Biochemist: The target is a four helix bundle protein from a Myxococcales bacterium: MFGHQRLYCYNLCLGVAKRMPELIGSWPSGSGYLVDQLKRALSSVILNIAEGNGRKSIKERRRFFDIAIGSAAEVSSIFDVARAYGYITEPVYEELQSELLQVVRMLYKLK

The starting binder is a nanobody, numbered sequentially along its chain: QVQLQESGGGLVQPGGSLRLSCTASESSDNISIMGWYRQISGKERELVARIFFELDYTDYSDSVKGRFTITRDNTKNTVYLQMNSLKRGDTAVYYCNAWYWEGDELVQIWGQGTQVTVSS

Here is the predicted structure of the unmutated complex.
């Protein structure tokens, strides 16, 4: 059961990631720094969920999931900035934040 | 079951170039992350470069930034590591690595490794 839930958590994060190319492709020139930060932070979430999922040790898994949670908070902050700059619409912003919150809630329960 | 096939290693002089390739045995639709690690003799295996397929994002270790470039082909089942301005310190066994989805399991796999030797 827990392995199944960790896999769903990973897939939810992948779902967010798959939306990013189309989303950021609409952002204006000069947003490149923010785009790079977003890709780096979201890649960190993905990697650390994958790494934690592969660990037999609870202590090692928790360490990776804590990093993933921190990186997800960074992604959330980047979406705050994107909204403030008008790069994403309010409905898209709310949907992305809801998906990230779900990832974070699952990581807290699974770590 | 996915397997990784590396090629392209060899002997090269300092300042030279090599290109490594790694091909996954199955469709890349299930591969999420693919990349290269290396093991310098007497040291732990370390990241060199990797691609996150969904984001098309590349991640490099500081020791290779600006000299090495990771790319993937149109089929998404092969990645290349272009290694330029090679130094004696780059001598290592280079391992291809991938994370992929097999059924409802997330699996990490490694290639057999290919030797890169930088020597005059």
């Amino acid at each position: 059961m827990f392995g199944h839930q960790r896999l769903y958590c990973y897939n939810l994060c992948l779902g967010v990631a798959k939306r990013m190319p189309e989303l950021i492709g609409s952002w204006p020139s000069g947003s490149g720094y923010l785009v790079d930060q977003l890709k780096r932070a979201l890649s960190s979430v993905i990697l650390n969920i994958a790494e934690g999922n592969g660990r037999k040790s609870i202590k090692e898994r928790r360490r990776f999931f804590d990093i993933a949670i921190g990186s997800a908070a960074e992604v959330s902050s980047i979406f705050d900035v994107a909204r403030a700059y008008g790069y994403i619409t309010e409905p898209v912003y709310e949907e992305l934040q809801s998906e990230l919150l779900q990832v974070v809630r699952m990581l807290y329960k699974l770590k | 079951q996915v397997q990784l096939q590396e090629s392209g290693g060899g002997l090269v002089q300092p300042g030279g170039s090599l290109r490594l390739s790694c091909t996954a045995s199955e469709s890349s639709d299930n591969i999420s992350i693919m990349g290269w690690y290396r093991q310098i003799s007497g040291k732990e295996r370390e990241l060199v470069a990797r691609i996150f397929f969904e984001l098309d994002y590349t991640d490099y270790s500081d020791s290779v930034k600006g000299r090495f470039t990771i790319t993937r082909d149109n089929t998404k089942n092969t990645v290349y590591l272009q290694m330029n301005s090679l130094k004696r310190g780059d001598t290592a066994v280079y391992y291809c690595n991938a994370w992929y989805w097999e059924g409802d399991e997330l699996v990490q796999i490694w290639g057999q490794g290919t030797q890169v030797t930088v020597s005059s």

Structural biologist: All structures and outcomes here are computed predictions, untested by experiment.

Biochemist: The first trial is Y to M at position 57, in the binder's CDR2, where tyrosine lies against target K39, R40 and S43. Is predicted binding diminished?

Structural biologist: Yes, diminished, so the starting design stays. The variant has no reliable pose, but a flexible methionine may be a poor substitute for a flat ring.

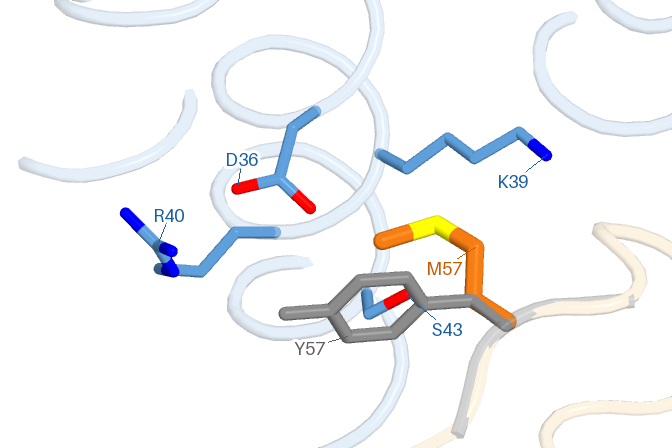
Y to M at position 57, overlaid on the earlier pose near target D36, K39, R40 and S43, with the old side chain gray, the new one orange and target residues blue. The close-ups each come from a single predicted structure, whose polar contacts are dashed; the text goes by what most predictions agree on, which may be fewer bonds.

Biochemist: Binder L55, also in CDR2, touches target A17, M20, L42 and S43. How would L to A at position 55 change predicted engagement?

Structural biologist: It weakens engagement, and the placement becomes uncertain. Alanine is probably too short to fill this largely hydrophobic patch. Leucine stays.

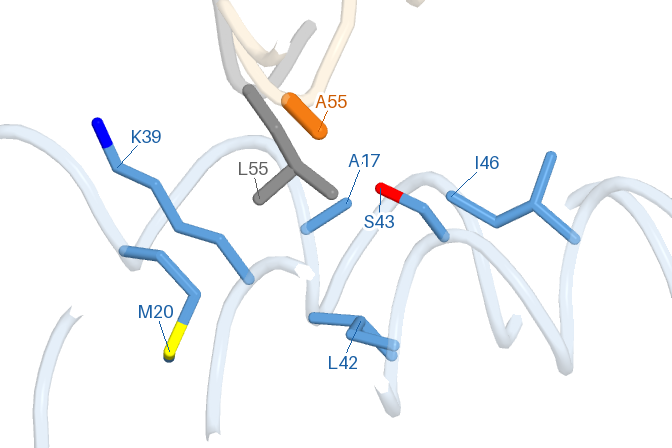
L to A at position 55, overlaid on the earlier pose near target A17, M20, K39, L42, S43 and I46.

Biochemist: In the same loop, F52 rests on target S43 and L47. Is predicted binding enhanced by F to L at position 52?

Structural biologist: Yes, greatly, making this the best design so far. Leucine touches target S43 and I46. Binder I33 reaches target Y10, while binder Y37 and R50 gain a hydrogen bond and a salt bridge, respectively, to target E51. Contacts with target K18 and K39 drop away, as does binder W99's with E51. The smaller side chain may let the binder settle into a better register.

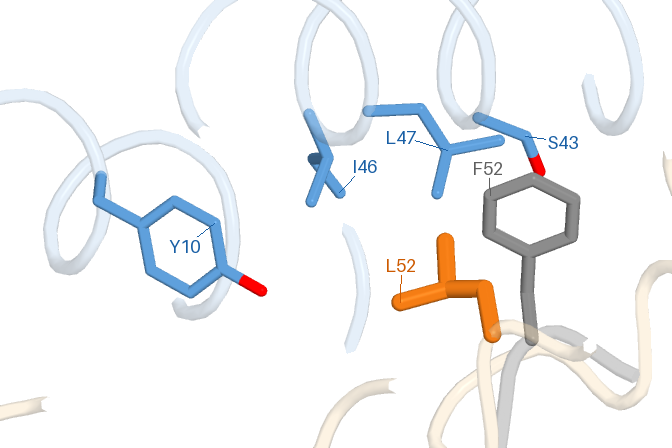
F to L at position 52, with target Y10, S43, I46 and L47.

Biochemist: D104, in the binder's CDR3, only grazes target L7. Does D to N at position 104 diminish predicted binding?

Structural biologist: No, it is essentially undiminished, and the change is not kept. Asparagine grazes L7 too, though binder I33 loses target Y10. The charge seems to matter little at this peripheral position.

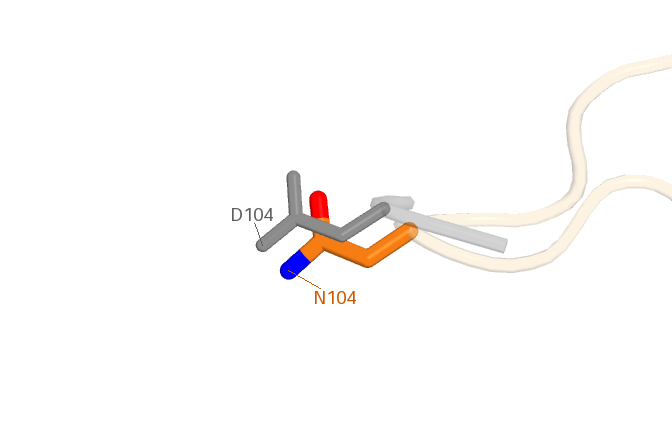
D to N at position 104, with no target residue close enough to draw.

Biochemist: Binder R50, in CDR2, lies on target L47 and pairs with target E51. What would R to E at position 50 do to predicted engagement?

Structural biologist: It weakens it severely, leaving no dependable pose. Reversing the charge presumably turns attraction to E51 into repulsion. Arginine stays.

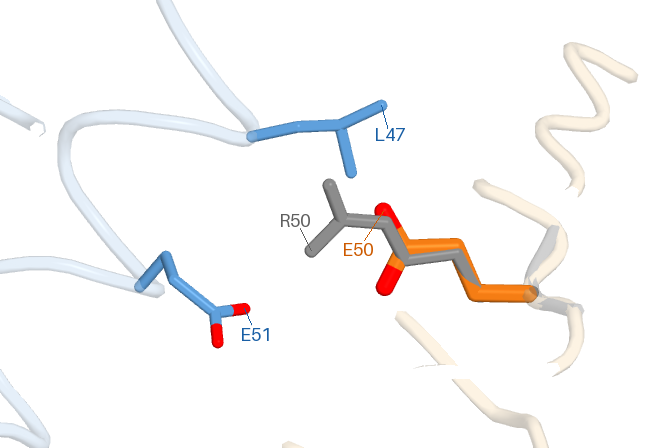
R to E at position 50, overlaid on the earlier pose near target L47 and E51.

Biochemist: I33, in the binder's CDR1, contacts target Y10 and L47. Is binding predicted to be enhanced by I to Y at position 33?

Structural biologist: No, it is sharply diminished, so isoleucine remains. The variant cannot be placed with confidence. Tyrosine may be too bulky for a space that suits a compact hydrophobic residue.

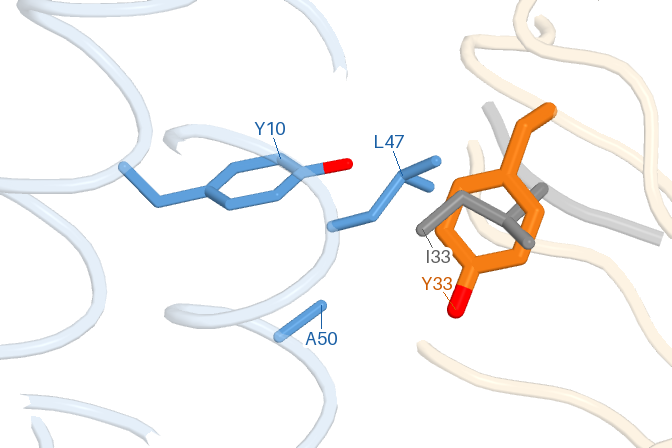
I to Y at position 33, with target Y10, L47 and A50.

Biochemist: Binder L52 sits against target S43 and I46. Is predicted binding diminished by L to P at position 52?

Structural biologist: Yes, heavily, and no trustworthy pose emerges. Proline has less reach and constrains the backbone, which could distort CDR2. Leucine is retained.

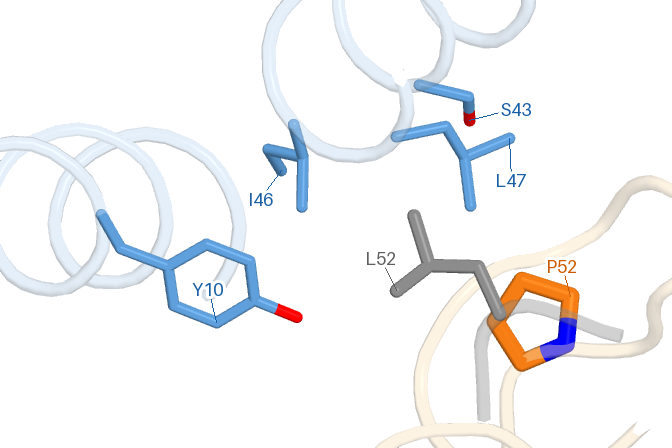
L to P at position 52, overlaid on the earlier pose near target Y10, S43, I46 and L47.

Biochemist: In CDR3, binder L106 touches target Y10. How would L to D at position 106 change predicted engagement?

Structural biologist: It leaves engagement about the same, and is not adopted. Aspartate meets target L7 instead. Binder S32 trades its hydrogen bond to target Y10 for contact with L14, and binder E54 gains target A17 and K18. Binder D59 loses target L47, and binder W101 loses Y10. These gains and losses may cancel.

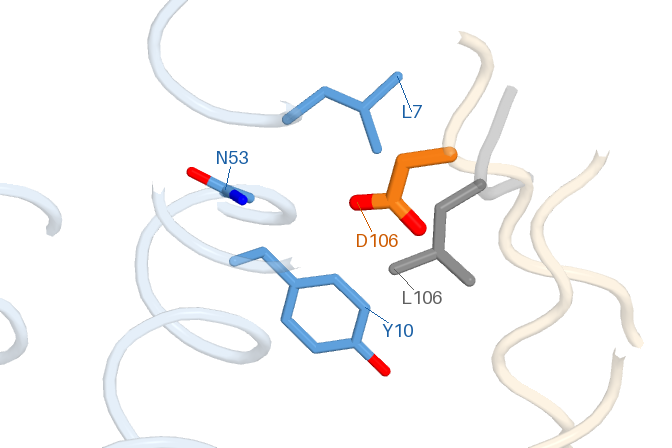
L to D at position 106, with target L7, Y10 and N53.

Biochemist: Binder Y100, also in CDR3, has no consistent contact with the target. Does Y to V at position 100 enhance predicted binding?

Structural biologist: Yes, greatly, and this becomes the best design so far. Valine has no consistent contact either, but binder L52 gains target L47, and the backbone of binder L55 hydrogen bonds to target K39. The effect looks indirect, perhaps through the shape of CDR3, though the contacts do not establish how.

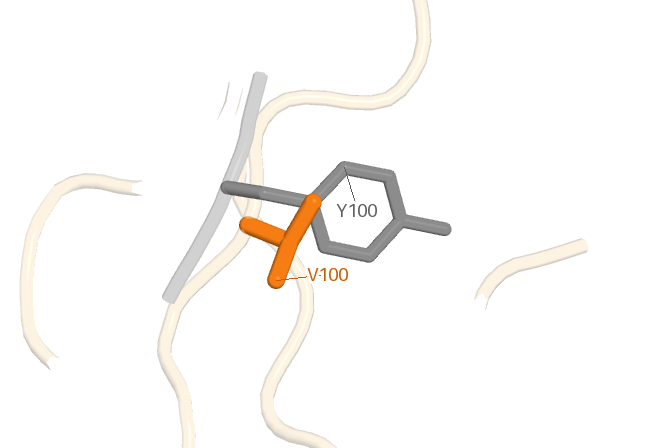
Y to V at position 100, with no target residue close enough to draw.

Biochemist: Binder Y57 now spans target K39, R40, S43 and L47. In this setting, is predicted binding diminished by Y to M at position 57?

Structural biologist: Yes, substantially, so tyrosine stays. Methionine holds only K39 and R40. Binder E54 gains target K18, but binder Y37 no longer nestles against target E51, and the new contacts of L52 and L55 disappear. A ring's broad face probably helps seat CDR2 on this helix.

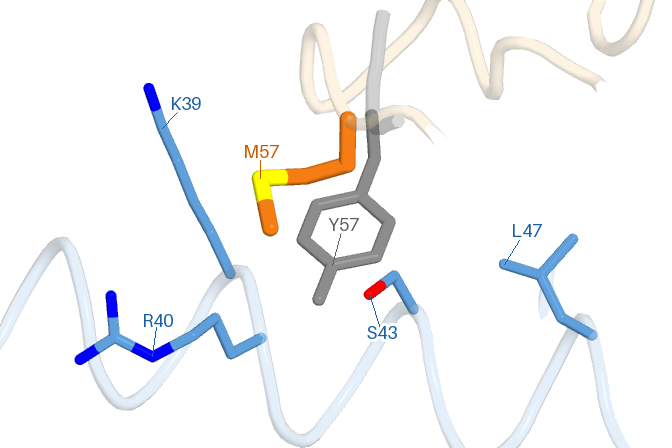
Y to M at position 57, with target K39, R40, S43 and L47.

Biochemist: Binder L106 still touches target Y10. How would L to P at position 106 affect predicted engagement?

Structural biologist: It weakens it greatly and is dropped. Proline touches target L7, Y10 and N11, and binder S32 and E54 gain target L14 and K18, respectively. However, the hydrogen bonds to target Y10 and K39 go, along with binder L52's contact with target L47. Proline may force CDR3 into a less suitable shape.

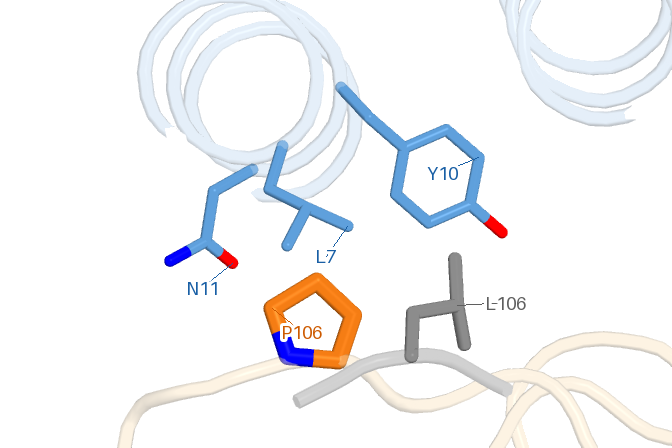
L to P at position 106, with target L7, Y10 and N11.

Biochemist: W101, in the binder's CDR3, covers target L7, Y10 and N11. Is predicted binding enhanced by W to M at position 101?

Structural biologist: Yes, enhanced, giving a new best design so far. Methionine keeps L7 and Y10, and binder D104 forms a backbone-to-backbone hydrogen bond with target H4. Binder S32 and E54 gain target L14 and K18, respectively. The S32 hydrogen bond to target Y10 is lost, as is the packing of binder Y37 against target E51 and binder L52 against target L47. A slimmer side chain may let CDR3 approach the target's N-terminal end.

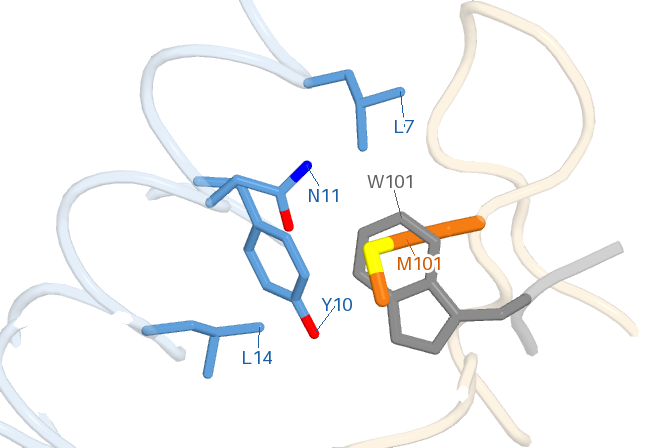
W to M at position 101, with target L7, Y10, N11 and L14.

Biochemist: Binder Y57 now rests against target R40, S43 and L47. Does Y to A at position 57 diminish predicted binding?

Structural biologist: Yes, it does, and the change is set aside. Alanine merely brushes target K39 and S43, probably leaving bare the surface that the ring covers.

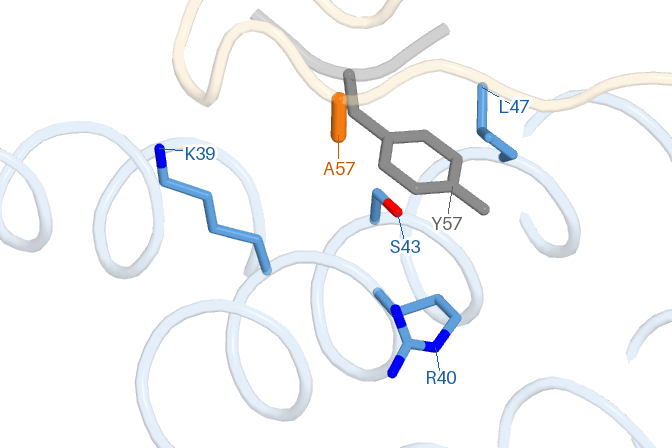
Y to A at position 57, with target K39, R40, S43 and L47.

Biochemist: Starting from that same tyrosine and its contacts, how would Y to F at position 57 change predicted engagement?

Structural biologist: It leaves engagement essentially unchanged, so tyrosine stays. Phenylalanine keeps target R40, S43 and L47. Alongside methionine and alanine, this suggests that the ring matters and the hydroxyl is dispensable.

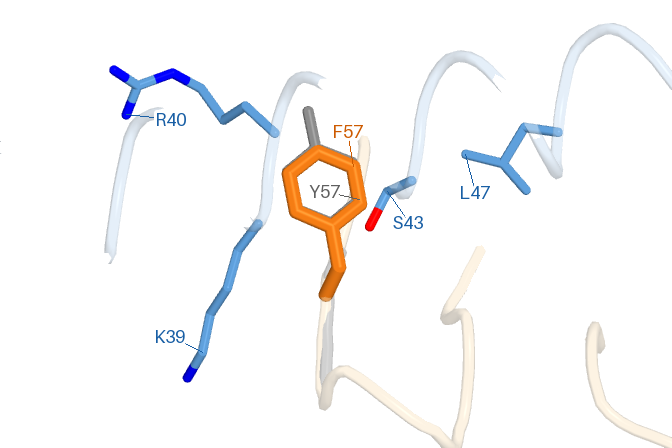
Y to F at position 57, with target K39, R40, S43 and L47.

Biochemist: Binder R50 still touches target L47 and forms its salt bridge with E51. Is predicted binding enhanced by R to G at position 50?

Structural biologist: No, diminished, and arginine is kept. Glycine makes no lasting contact, although binder W99 picks up target N53. Losing both the packing and the charge pair is the likely cost.

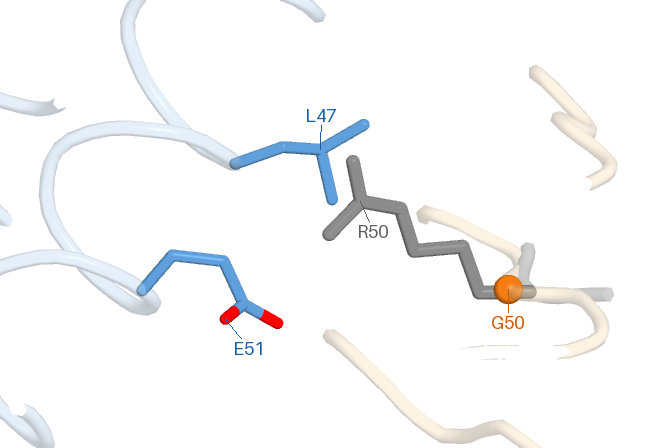
R to G at position 50, with target L47 and E51.

Biochemist: Binder D104 now lies against target H4, with their backbones hydrogen bonded. Is predicted binding diminished by D to T at position 104?

Structural biologist: No, it is about the same, and aspartate remains. Threonine preserves both interactions. A bond between backbones needs no particular side chain, which may explain the tolerance.

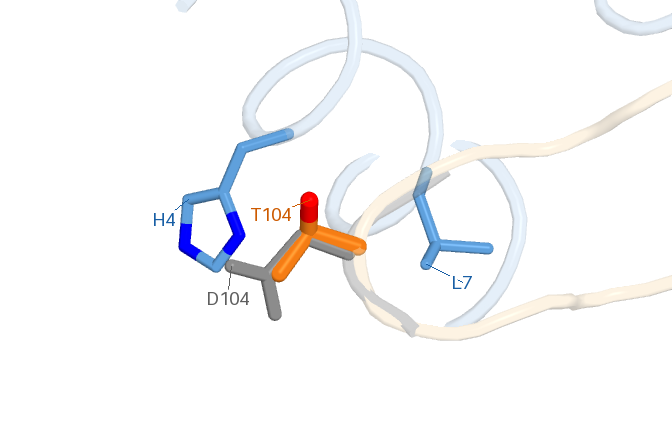
D to T at position 104, with target H4 and L7.

Biochemist: E54, in the binder's CDR2, contacts target L14 and K18. How would E to W at position 54 alter predicted engagement?

Structural biologist: It weakens it greatly, so glutamate stays. Tryptophan touches target A17 and K18, while CDR3 loses its hydrogen bond to target H4 and its contacts with target G3 and N53. The bulky ring may tilt the binder, and it also removes a negative charge near K18.

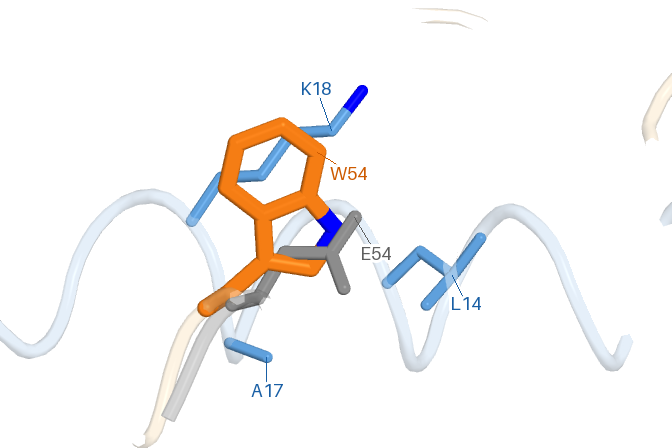
E to W at position 54, with target L14, A17 and K18.

Biochemist: Binder L106 now touches target Y10, A50 and N53, with a backbone hydrogen bond to N53. Does L to S at position 106 enhance predicted binding?

Structural biologist: No, it is strongly diminished, and leucine stays. Serine keeps only Y10. Binder M101 loses that same residue, and binder D104 lets go of target H4. Leucine seems to anchor CDR3 in this design. Aspartate may be tolerated in the earlier one because leucine has less of a role there.

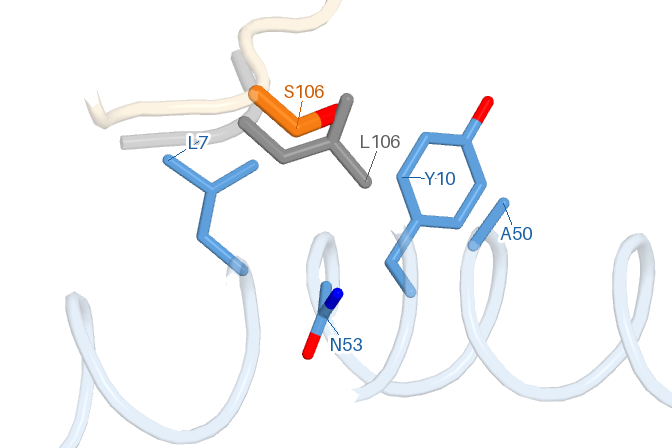
L to S at position 106, with target L7, Y10, A50 and N53.

Biochemist: Binder I33 still bridges target Y10 and L47. Is predicted binding diminished by I to T at position 33?

Structural biologist: Yes, diminished, so it is not carried forward. Threonine keeps L47 but loses Y10, while binder W99 gains target N53. It is probably too small and polar to span the gap.

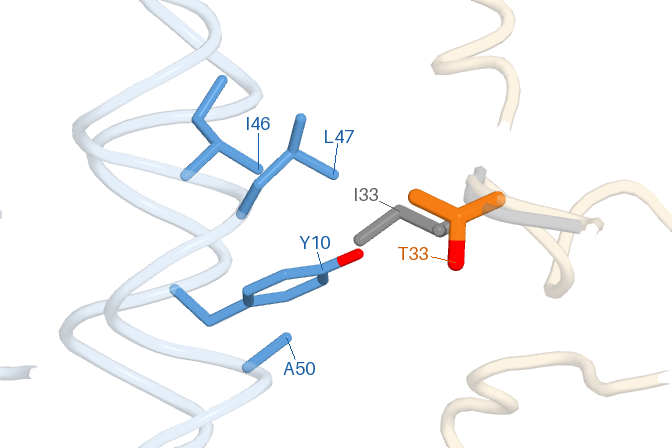
I to T at position 33, with target Y10, I46, L47 and A50.

Biochemist: Which design is best overall?

Structural biologist: The one combining F to L at position 52, Y to V at position 100 and W to M at position 101. It is predicted to bind far better than the starting design, with a confidently modelled interface.

Its sequence is: QVQLQESGGGLVQPGGSLRLSCTASESSDNISIMGWYRQISGKERELVARILFELDYTDYSDSVKGRFTITRDNTKNTVYLQMNSLKRGDTAVYYCNAWVMEGDELVQIWGQGTQVTVSS

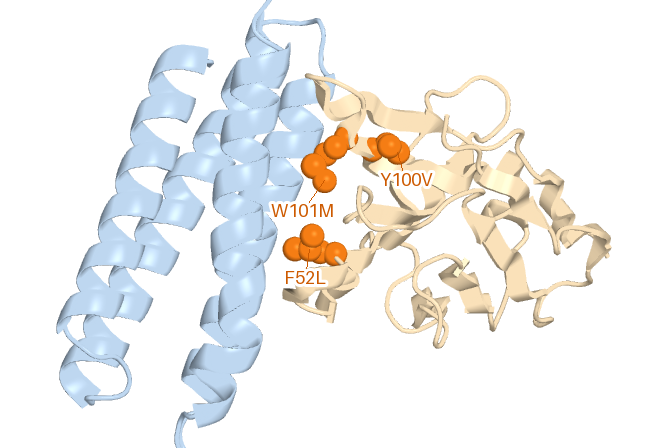
The whole final complex, with the target pale blue, the binder pale orange and side chains that differ from the start as orange spheres.

Biochemist: What does this target want from a binder?

Structural biologist: The predictions favor medium-sized hydrophobic side chains against its helices. That means isoleucine at binder position 33 for target Y10 and L47, leucine at 52 for S43 and I46, and leucine at 55 for the patch around A17, M20 and L42. In CDR3, they favor methionine at 101 for target L7 and Y10, leucine at 106 for Y10, A50 and N53, and valine over tyrosine at 100, which seems to act indirectly.

They also favor an aromatic ring at binder position 57, arginine at 50 to pair with target E51, and glutamate over tryptophan at 54, near target K18. Position 104 tolerates the small polar residues tried, and bonds to target H4 through its backbone.

The changes they advise against are extra bulk at binder positions 33 or 54, proline at 52 or 106, removing or reversing the charge at 50, and shrinking 33, 55, 57 or a well-seated 106.